# Side-chain replacements in a minibinder against Treponema FlgN

A surface that mixes exposed hydrocarbon with positive charge poses a double problem: a binder must cover the nonpolar patches closely without stranding the charged groups beside them. The site considered here, on the FlgN protein of an unclassified Treponema, is of this kind, with aromatic and aliphatic side chains on helices and lysine and arginine nearby. Every structure and every statement about binding below comes from computational prediction rather than measurement.

Target sequence, possibly one domain of the protein: MNEEFKIILEDENNLLDHITEEQSALRLAVEKKNWNDLMTSISEINLMSDAFKTLDTRREKLQKSINRDELASYSETLLNLRSKLLKCKAENKAFASYVSISRSFIQQVVEKALPQSRNKNYSRTGHIVQPQPQSVVVNQLF

Starting binder, 93 residues: DDDEDERRRRRLEEELREIVAMLKEYYRKYPNNPIGILMFLALAARIARFMEIFRRARRSGGSSREDDEELEELRKEMRERLEAIRKFFAALE

Backbone model:
Amino acid sequence: MNEEFKIILEDENNLLDHITEEQSALRLAVEKKNWNDLMTSISEINLMSDAFKTLDTRREKLQKSINRDELASYSETLLNLRSKLLKCKAENKAFASYVSISRSFIQQVVEKALPQSRNKNYSRTGHIVQPQPQSVVVNQLF
Amino acid sequence: DDDEDERRRRRLEEELREIVAMLKEYYRKYPNNPIGILMFLALAARIARFMEIFRRARRSGGSSREDDEELEELRKEMRERLEAIRKFFAALE
């Protein structure tokens, strides 16, 4: 009983460390525009996140059967796991936010594309080059 | 040559319009793929830089040699990024 709980906590810790490492690789892939690495990192993070959820469900069940004194001996380990999990969640939110901001920039560029062409039957209404949003800064990073 | 500059400008403008139209279609078709969105961002950033230089050249009645070289580099980058987008989504089908 105690041995299984200790093993699960170790496995959760290792998974969160690996997710953290892959989130760093994800950031690097975005910066370098390495689309294959980006796809690999997203896939690995998703796979490890699913594995963590399975382990954490098992951890919750086992924790209910552990007496209060024994559970107190895991207090520091559990606090460390929570800290790592919150960091991983924050990093996921940061990536999602970046994708969301990217959508706004893409829409602005598409809507503000060069005005008017005399080429054939196409007409371009009113589009002029606009002052660029904060994404000029993002463009310099990439 | 003013006539050669005008023909080059028209050709660049037509190419830009085509690239923008293709980006619009990819974005419309695949709005929820996060990898796709970041690829679209990379292309859009080059389009925005291209438009900035192109518009400045029109307002001042001509472009410098540096601007022309940058526009040509940007044209190549836009084509490369568009091809990467095409390949990525073709592989998903």
């Amino acid at each position: 009983m105690n041995e299984e709980f200790k093993i699960i906590l170790e496995d959760e810790n290792n998974l969160l460390d690996h997710i953290t490492e892959e989130q760093s690789a994800l950031r690097l892939a975005v910066e370098k525009k390495n689309w294959n690495d980006l796809m690999t990192s997203i896939s690995e993070i998703n796979l490890m996140s699913d594995a963590f959820k399975t382990l954490d469900t098992r951890r919750e069940k086992l924790q209910k059967s552990i007496n209060r004194d024994e559970l107190a001996s895991y207090s520091e380990t559990l606090l460390n796991l929570r800290s790592k999990l919150l960091k991983c969640k924050a990093e996921n939110k940061a990536f999602a936010s970046y994708v969301s901001i990217s959508r706004s920039f893409i829409q602005q560029v598409v809507e503000k594309a060069l005005p008017q062409s005399r080429n054939k039957n196409y007409s371009r209404t009113g589009h002029i080059v606009q002052p660029q949003p904060q994404s000029v800064v993002v463009n310099q990073l990439f | 040559d003013d006539d050669e500059d005008e023909r080059r400008r028209r050709r660049l403008e037509e190419e830009l319009r085509e690239i923008v139209a293709m980006l619009k279609e990819y974005y419309r078709k695949y709005p929820n793929n996060p990898i796709g969105i970041l690829m679209f961002l990379a292309l859009a950033a080059r389009i925005a830089r291209f438009m900035e230089i192109f518009r400045r050249a029109r307002r001042s009645g001509g472009s410098s040699r540096e601007d022309d070289e940058e526009l040509e580099e940007l044209r190549k980058e836009m084509r490369e990024r568009l091809e990467a987008i095409r390949k990525f989504f073709a592989a998903l089908e």

In the starting model, binder helix 1 lies against the target stretch from R103 to A113. A short loop leads into helix 2, which runs from target W35, L38 and M39 past F95 and F105 to V109. Each round modifies the running best, initially this starting design, and replacements always refer to the binder.

## Helix 2 and the margins of the site

In round 1, the binder bearing R55E is predicted to stick to the target about as well as the running best. Neither arginine nor glutamate holds a steady target contact at this helix 2 position, which may explain why charge reversal matters little, although the pose shifts. The replacement is not kept.

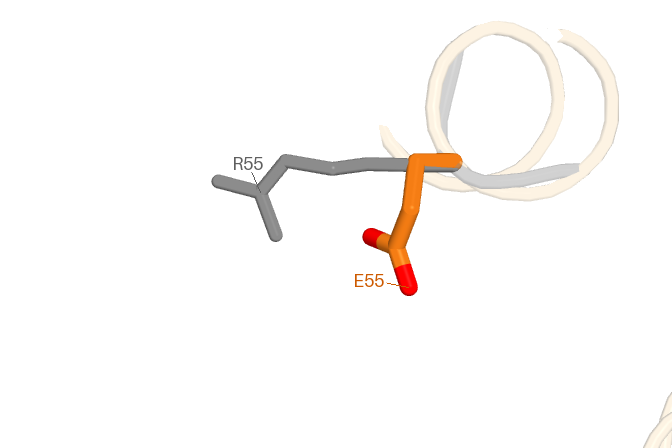
R55E, with the old binder laid onto the new pose and the old side chain gray, the new orange and target residues blue, though none is close enough to be drawn here. Here and below, any dashes link polar atoms that lie close in one sampled model; the description keeps to bonds found in a majority of the models.

In round 2, the binder with A21E and E52V matches the running best in predicted binding. The longer glutamate reaches from helix 1 to target L114, which alanine does not, while position 52 on helix 2 stays clear of the target. Such a marginal contact apparently adds little, and neither change is retained.

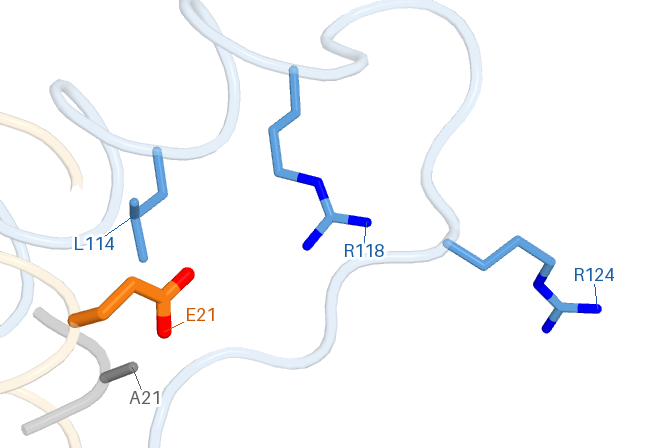
A21E with target L114, R118 and R124.

In round 3, the modelled interface for A45E is likely better than that of the running best. On helix 2, the alanine only grazes target F105, and the glutamate lightly meets both F105 and target K33. A negative charge near that lysine may help, especially as binder R81 also starts close to it. No salt bridge appears, however, so the contacts explain the gain only in part. A45E is carried forward.

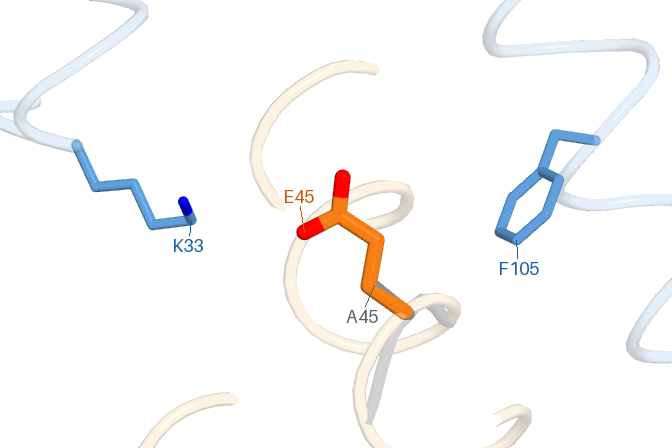
A45E with target K33 and F105, the old binder laid onto the new pose.

## The loop and its flanking helices

In round 4, the binder bearing N32E and I35V is expected to hold the target better than the running best. Loop position 32 brushes target R103 and Q132 both before and after. On helix 2, valine keeps the isoleucine's contacts with target L38 and M39 but gives up I42, while binder P34 gains target I42 and F95. The smaller side chain may let the helix settle closer, and the acid may complement R103, but their contributions cannot be separated. Both join A45E in the running best.

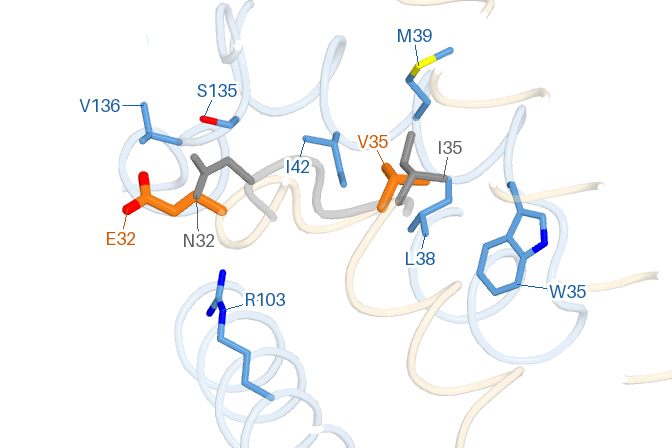
N32E and I35V with target W35, L38, M39, I42, R103, S135 and V136.

In round 5, the binder with K24Y and I47F underperforms the running best by a wide predicted margin. On helix 1, the lysine lies against target V110, whereas tyrosine meets target Y122 and G126 instead. On helix 2, phenylalanine adds target A113 to the isoleucine's contact with V109. Meanwhile binder V20 loses target L114, binder L23 loses V110, and binder Y27 loses its hydrogen bond to target Q107. One or both rings probably displace helix 1, and the pair is discarded.

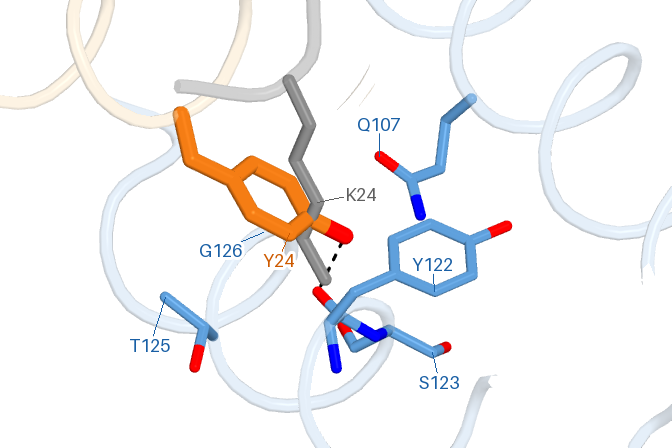
K24Y with target Q107, Y122, S123, T125 and G126, the old binder laid onto the new pose.

In round 6, the computed interface for P31G is likely equal to that of the running best. The loop's hydrogen bond to target R103 uses the binder backbone, so it survives removal of the proline ring. Binder V35 and F88 gain target W35, while binder A42 loses it and binder Y27 leaves target Q107. These shifts seem to cancel, and proline stays.

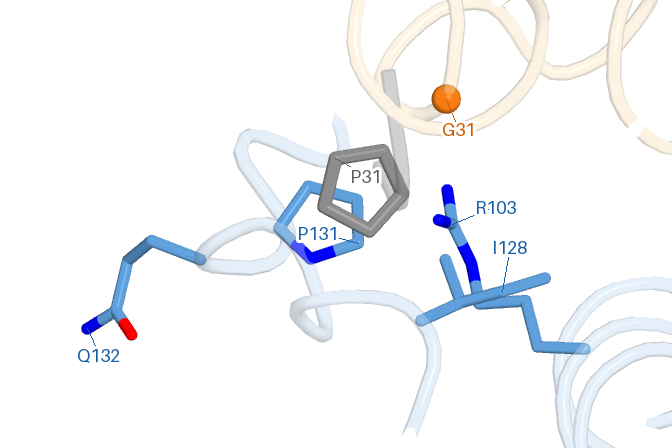
P31G with target R103, I128, P131 and Q132.

In round 7, the binder bearing L41F and I47M, both on helix 2, is predicted to stick less well than the running best. Phenylalanine keeps the leucine's contacts with target S102 and F105 and adds I106, while methionine meets target V109 as isoleucine does. Binder L16 gains target A113 and L114, but binder V20 loses A113, and binder L23 and K24 come off target V110. Extra bulk or length may be moving helix 1, though neither replacement is isolated. Both are dropped.

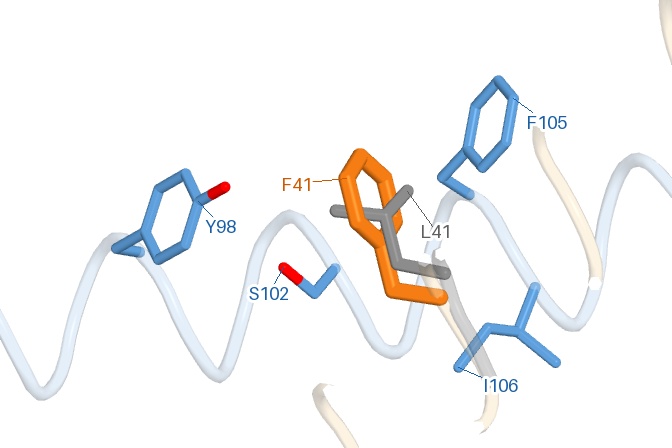
L41F with target Y98, S102, F105 and I106.

In round 8, the binder with R28Q is expected to match the running best. The arginine, late in helix 1, rests on target I128, and the shorter glutamine has no stable partner. This contact with a target loop appears dispensable, but the running best is unchanged.

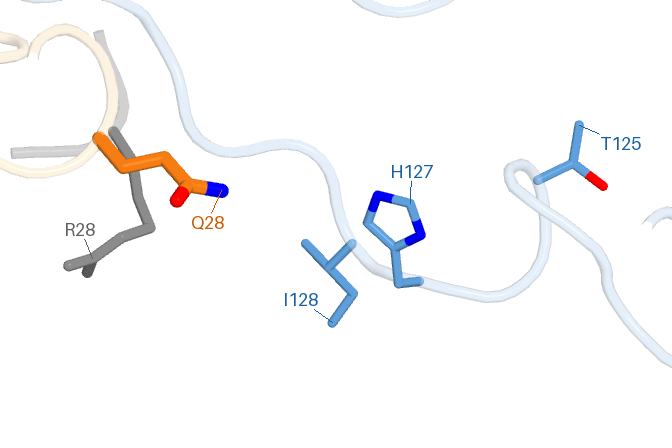
R28Q with target T125, H127 and I128.

In round 9, the modelled interface for R28S with P31I is likely on a par with that of the running best. Serine also gives up target I128. Isoleucine preserves the backbone hydrogen bond to target R103 and lies against that residue, while the bond from binder Y27 to target Q107 disappears. As with glycine, the side chain at position 31 seems to matter little. Neither change is adopted.

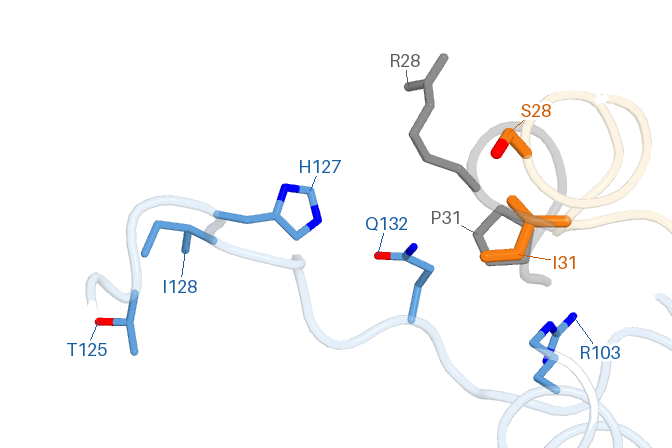
P31I and R28S with target R103, T125, H127, I128 and Q132.

In round 10, the binder bearing I37V and I47V is predicted to adhere about as well as the running best. Each helix 2 residue loses a carbon yet keeps its partners, target V99 and R103 for position 37 and target V109 for position 47. Binder R81 comes near the like-charged target K33, with no evident net cost. Branched aliphatic residues of either size seem adequate, and the isoleucines remain.

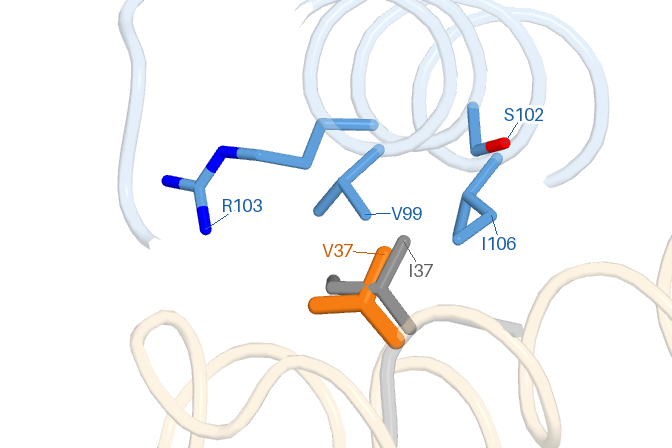
I37V with target V99, S102, R103 and I106.

## The first turns of helix 2

In round 11, the binder with L38I and M39Y falls far below the running best in predicted binding. The binder's leucine sits among target W35, L38, F95 and Y98, and isoleucine keeps these except F95. Tyrosine meets target W35, as methionine does. Binder P34 also loses F95, and binder Y27 separates from target Q107. Branching nearer the backbone, the added ring, or both may spoil the fit in this aromatic cluster. The pair is rejected.

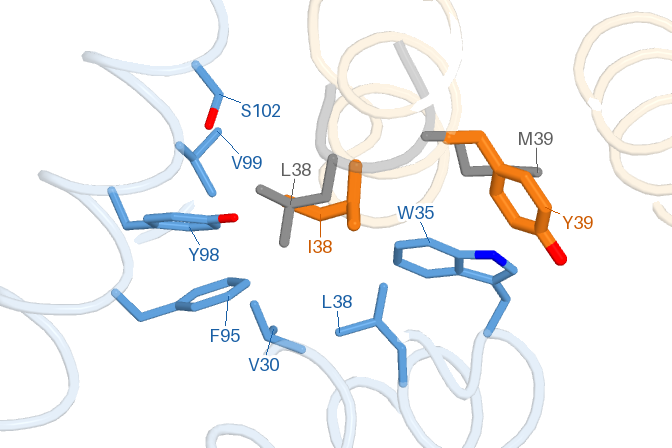
L38I and M39Y with target V30, W35, L38, F95, Y98, V99 and S102.

In round 12, the computed interface for E32I with F40Y is likely equal to that of the running best. Where glutamate only skims target R103 and Q132, isoleucine makes a backbone hydrogen bond to R103 and touches target V136. Tyrosine retains the phenylalanine's contact with target I106, although binder Y27 loses its own. The result suggests that charge at position 32 is not essential. Neither replacement is kept.

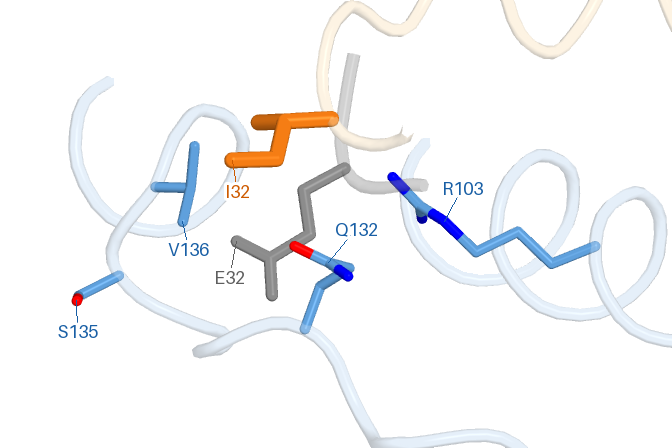
E32I with target R103, Q132, S135 and V136.

In round 13, the binder bearing I37V alone is expected to stick as well as the running best. Valine again covers target V99 and R103, so the isoleucine's extra carbon seems to contribute little. The running best stands.

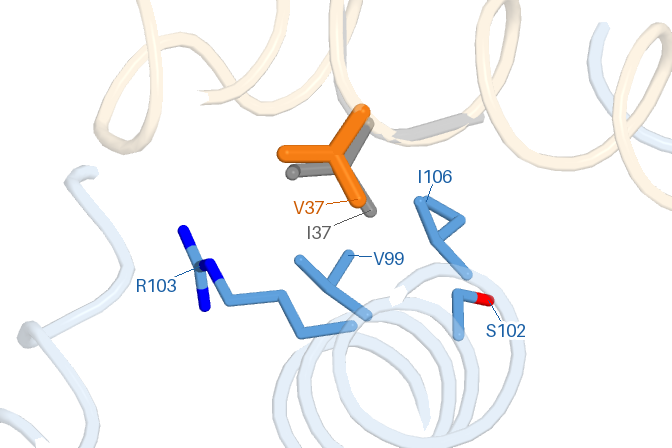
I37V with target V99, S102, R103 and I106.

In round 14, the binder with V35Y is predicted to underperform the running best severely. Valine fits against target L38 and M39, whereas tyrosine leaves L38 and lies on M39 and I42. The pose shifts, with binder V20 losing target L114 and binder Y27 losing target Q107. A position that accommodates isoleucine and valine apparently lacks room for a large, polar-tipped ring. Valine is retained.

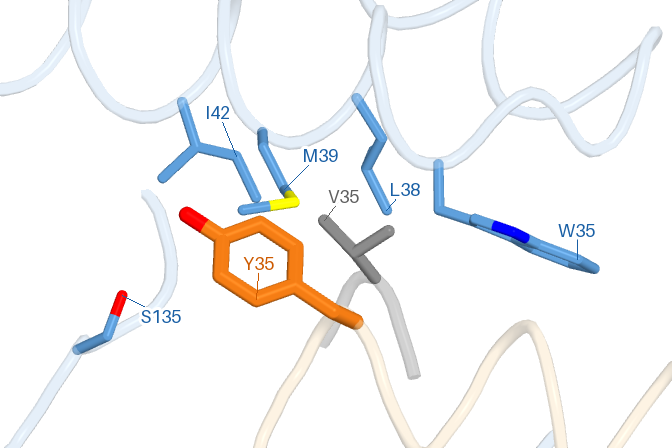
V35Y with target W35, L38, M39, I42 and S135.

## Helix 1 and the turn into helix 2

In round 15, the modelled interface for L23F is likely worse than that of the running best. Leucine rests on target V110, but phenylalanine moves to target I106, which binder Y27 then loses. Binder K24 also leaves V110, and binder L16 replaces V20 on target A113. The ring probably unseats helix 1, and a new salt bridge between binder E45 and target K33 does not make up the difference. Leucine stays.

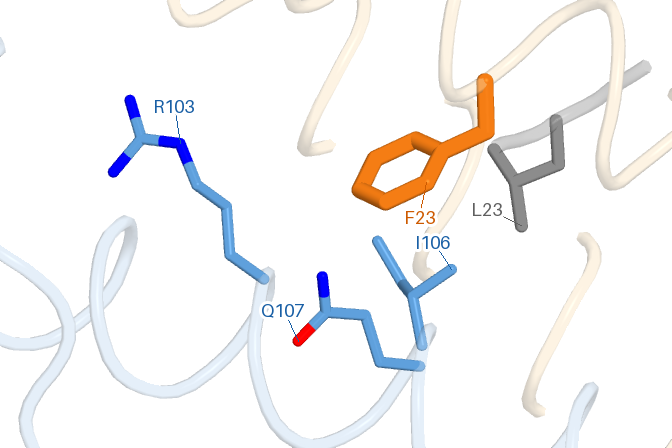
L23F with target R103, I106 and Q107, the old binder laid onto the new pose.

In round 16, the binder bearing R17K is predicted to hold the target about as well as the running best. This helix 1 arginine skirts target L114, and lysine skirts target A113. Conserving the charge at so peripheral a position plausibly changes little, and the replacement is not taken up.

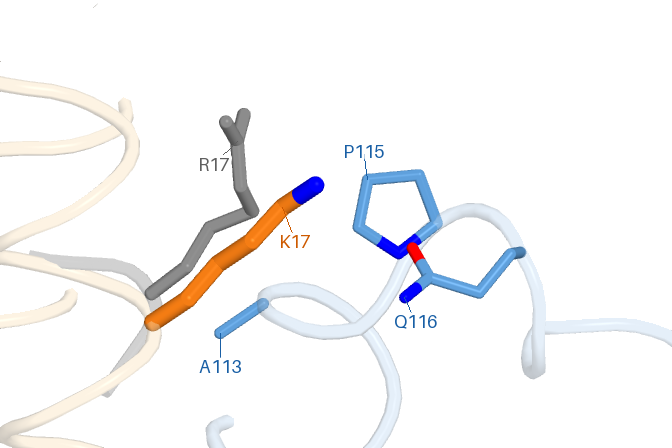
R17K with target A113, P115 and Q116.

In round 17, the binder with K29R and P34T is expected to match the running best. Position 29 on helix 1 has no lasting target contact with either residue. At the start of helix 2, proline touches target I42, F95, V99 and V137, of which threonine keeps I42 and F95. Binder L38 also loses target W35. The remaining packing seems sufficient, but neither change is carried forward.

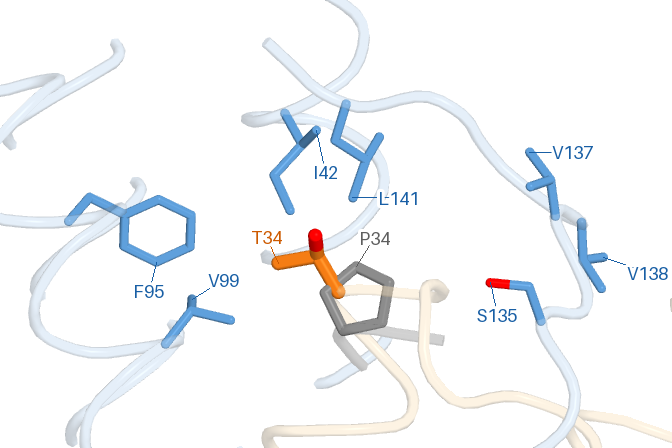
P34T with target I42, F95, V99, S135, V137, V138 and L141.

In round 18, the computed interface for P34E is likely equal to that of the running best. Glutamate keeps target F95 and V99, gives up I42 and V137, and hydrogen-bonds to target S135. Its methylene groups may supply some of the proline's packing while its carboxylate finds a polar partner. Proline remains.

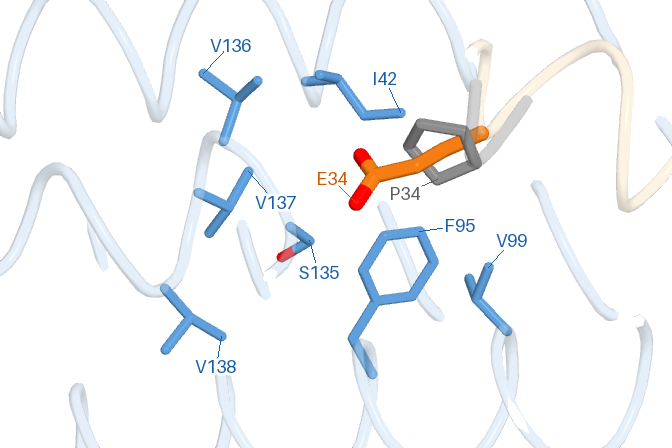
P34E with target I42, F95, V99, S135, V136, V137 and V138.

## The complete interface

The best design overall dates from round 4 and carries N32E, I35V and A45E. Its predicted binding is far better than that of the starting design, and its interface is modelled with confidence.

Final binder: DDDEDERRRRRLEEELREIVAMLKEYYRKYPENPVGILMFLALAERIARFMEIFRRARRSGGSSREDDEELEELRKEMRERLEAIRKFFAALE

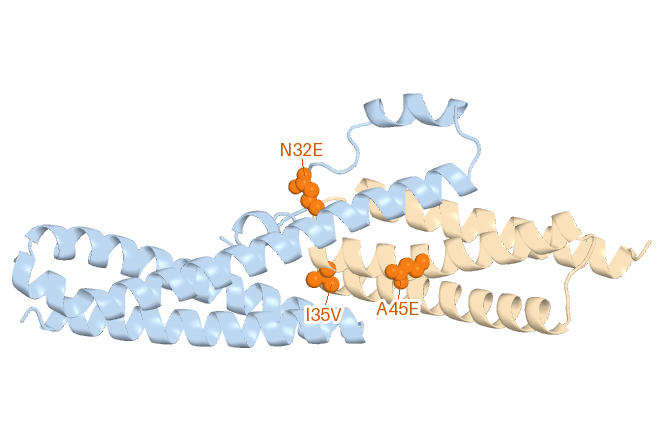
The final complex, with the target pale blue, the binder pale orange and side chains that differ from the start as orange spheres.

The predictions favor a close-fitting nonpolar face on binder helix 2. Position 35 suits a compact aliphatic residue, valine in the best design, against target L38 and M39. Binder L38 and M39 fit the target's aromatic cluster around W35, while binder F40, L41, A44 and I47 cover the target stretch from S102 to V109. Glutamate is preferred over alanine at position 45, beside target F105 and K33.

On helix 1, the models favor binder V20, L23 and K24 around target V110, so leucine's shape and lysine's hydrocarbon stem are worth keeping. Binder Y27 lies along target R103, I106 and Q107, although its hydrogen bond can be lost without a predicted penalty. The loop binds R103 through its backbone and accepts varied side chains at positions 31 and 32. Positions 28, 34 and 37 are also tolerant.

The main thing the predictions disfavor is added aromatic bulk where aliphatic packing already fits. Phenylalanine at position 23 and tyrosine at position 35 each weaken predicted binding alone. New rings at positions 24, 39, 41 and 47 are suspect too, but appear only in paired replacements. All of these designs also lose contacts along helix 1, which suggests that this target rewards keeping both helices seated more than it rewards an extra local contact.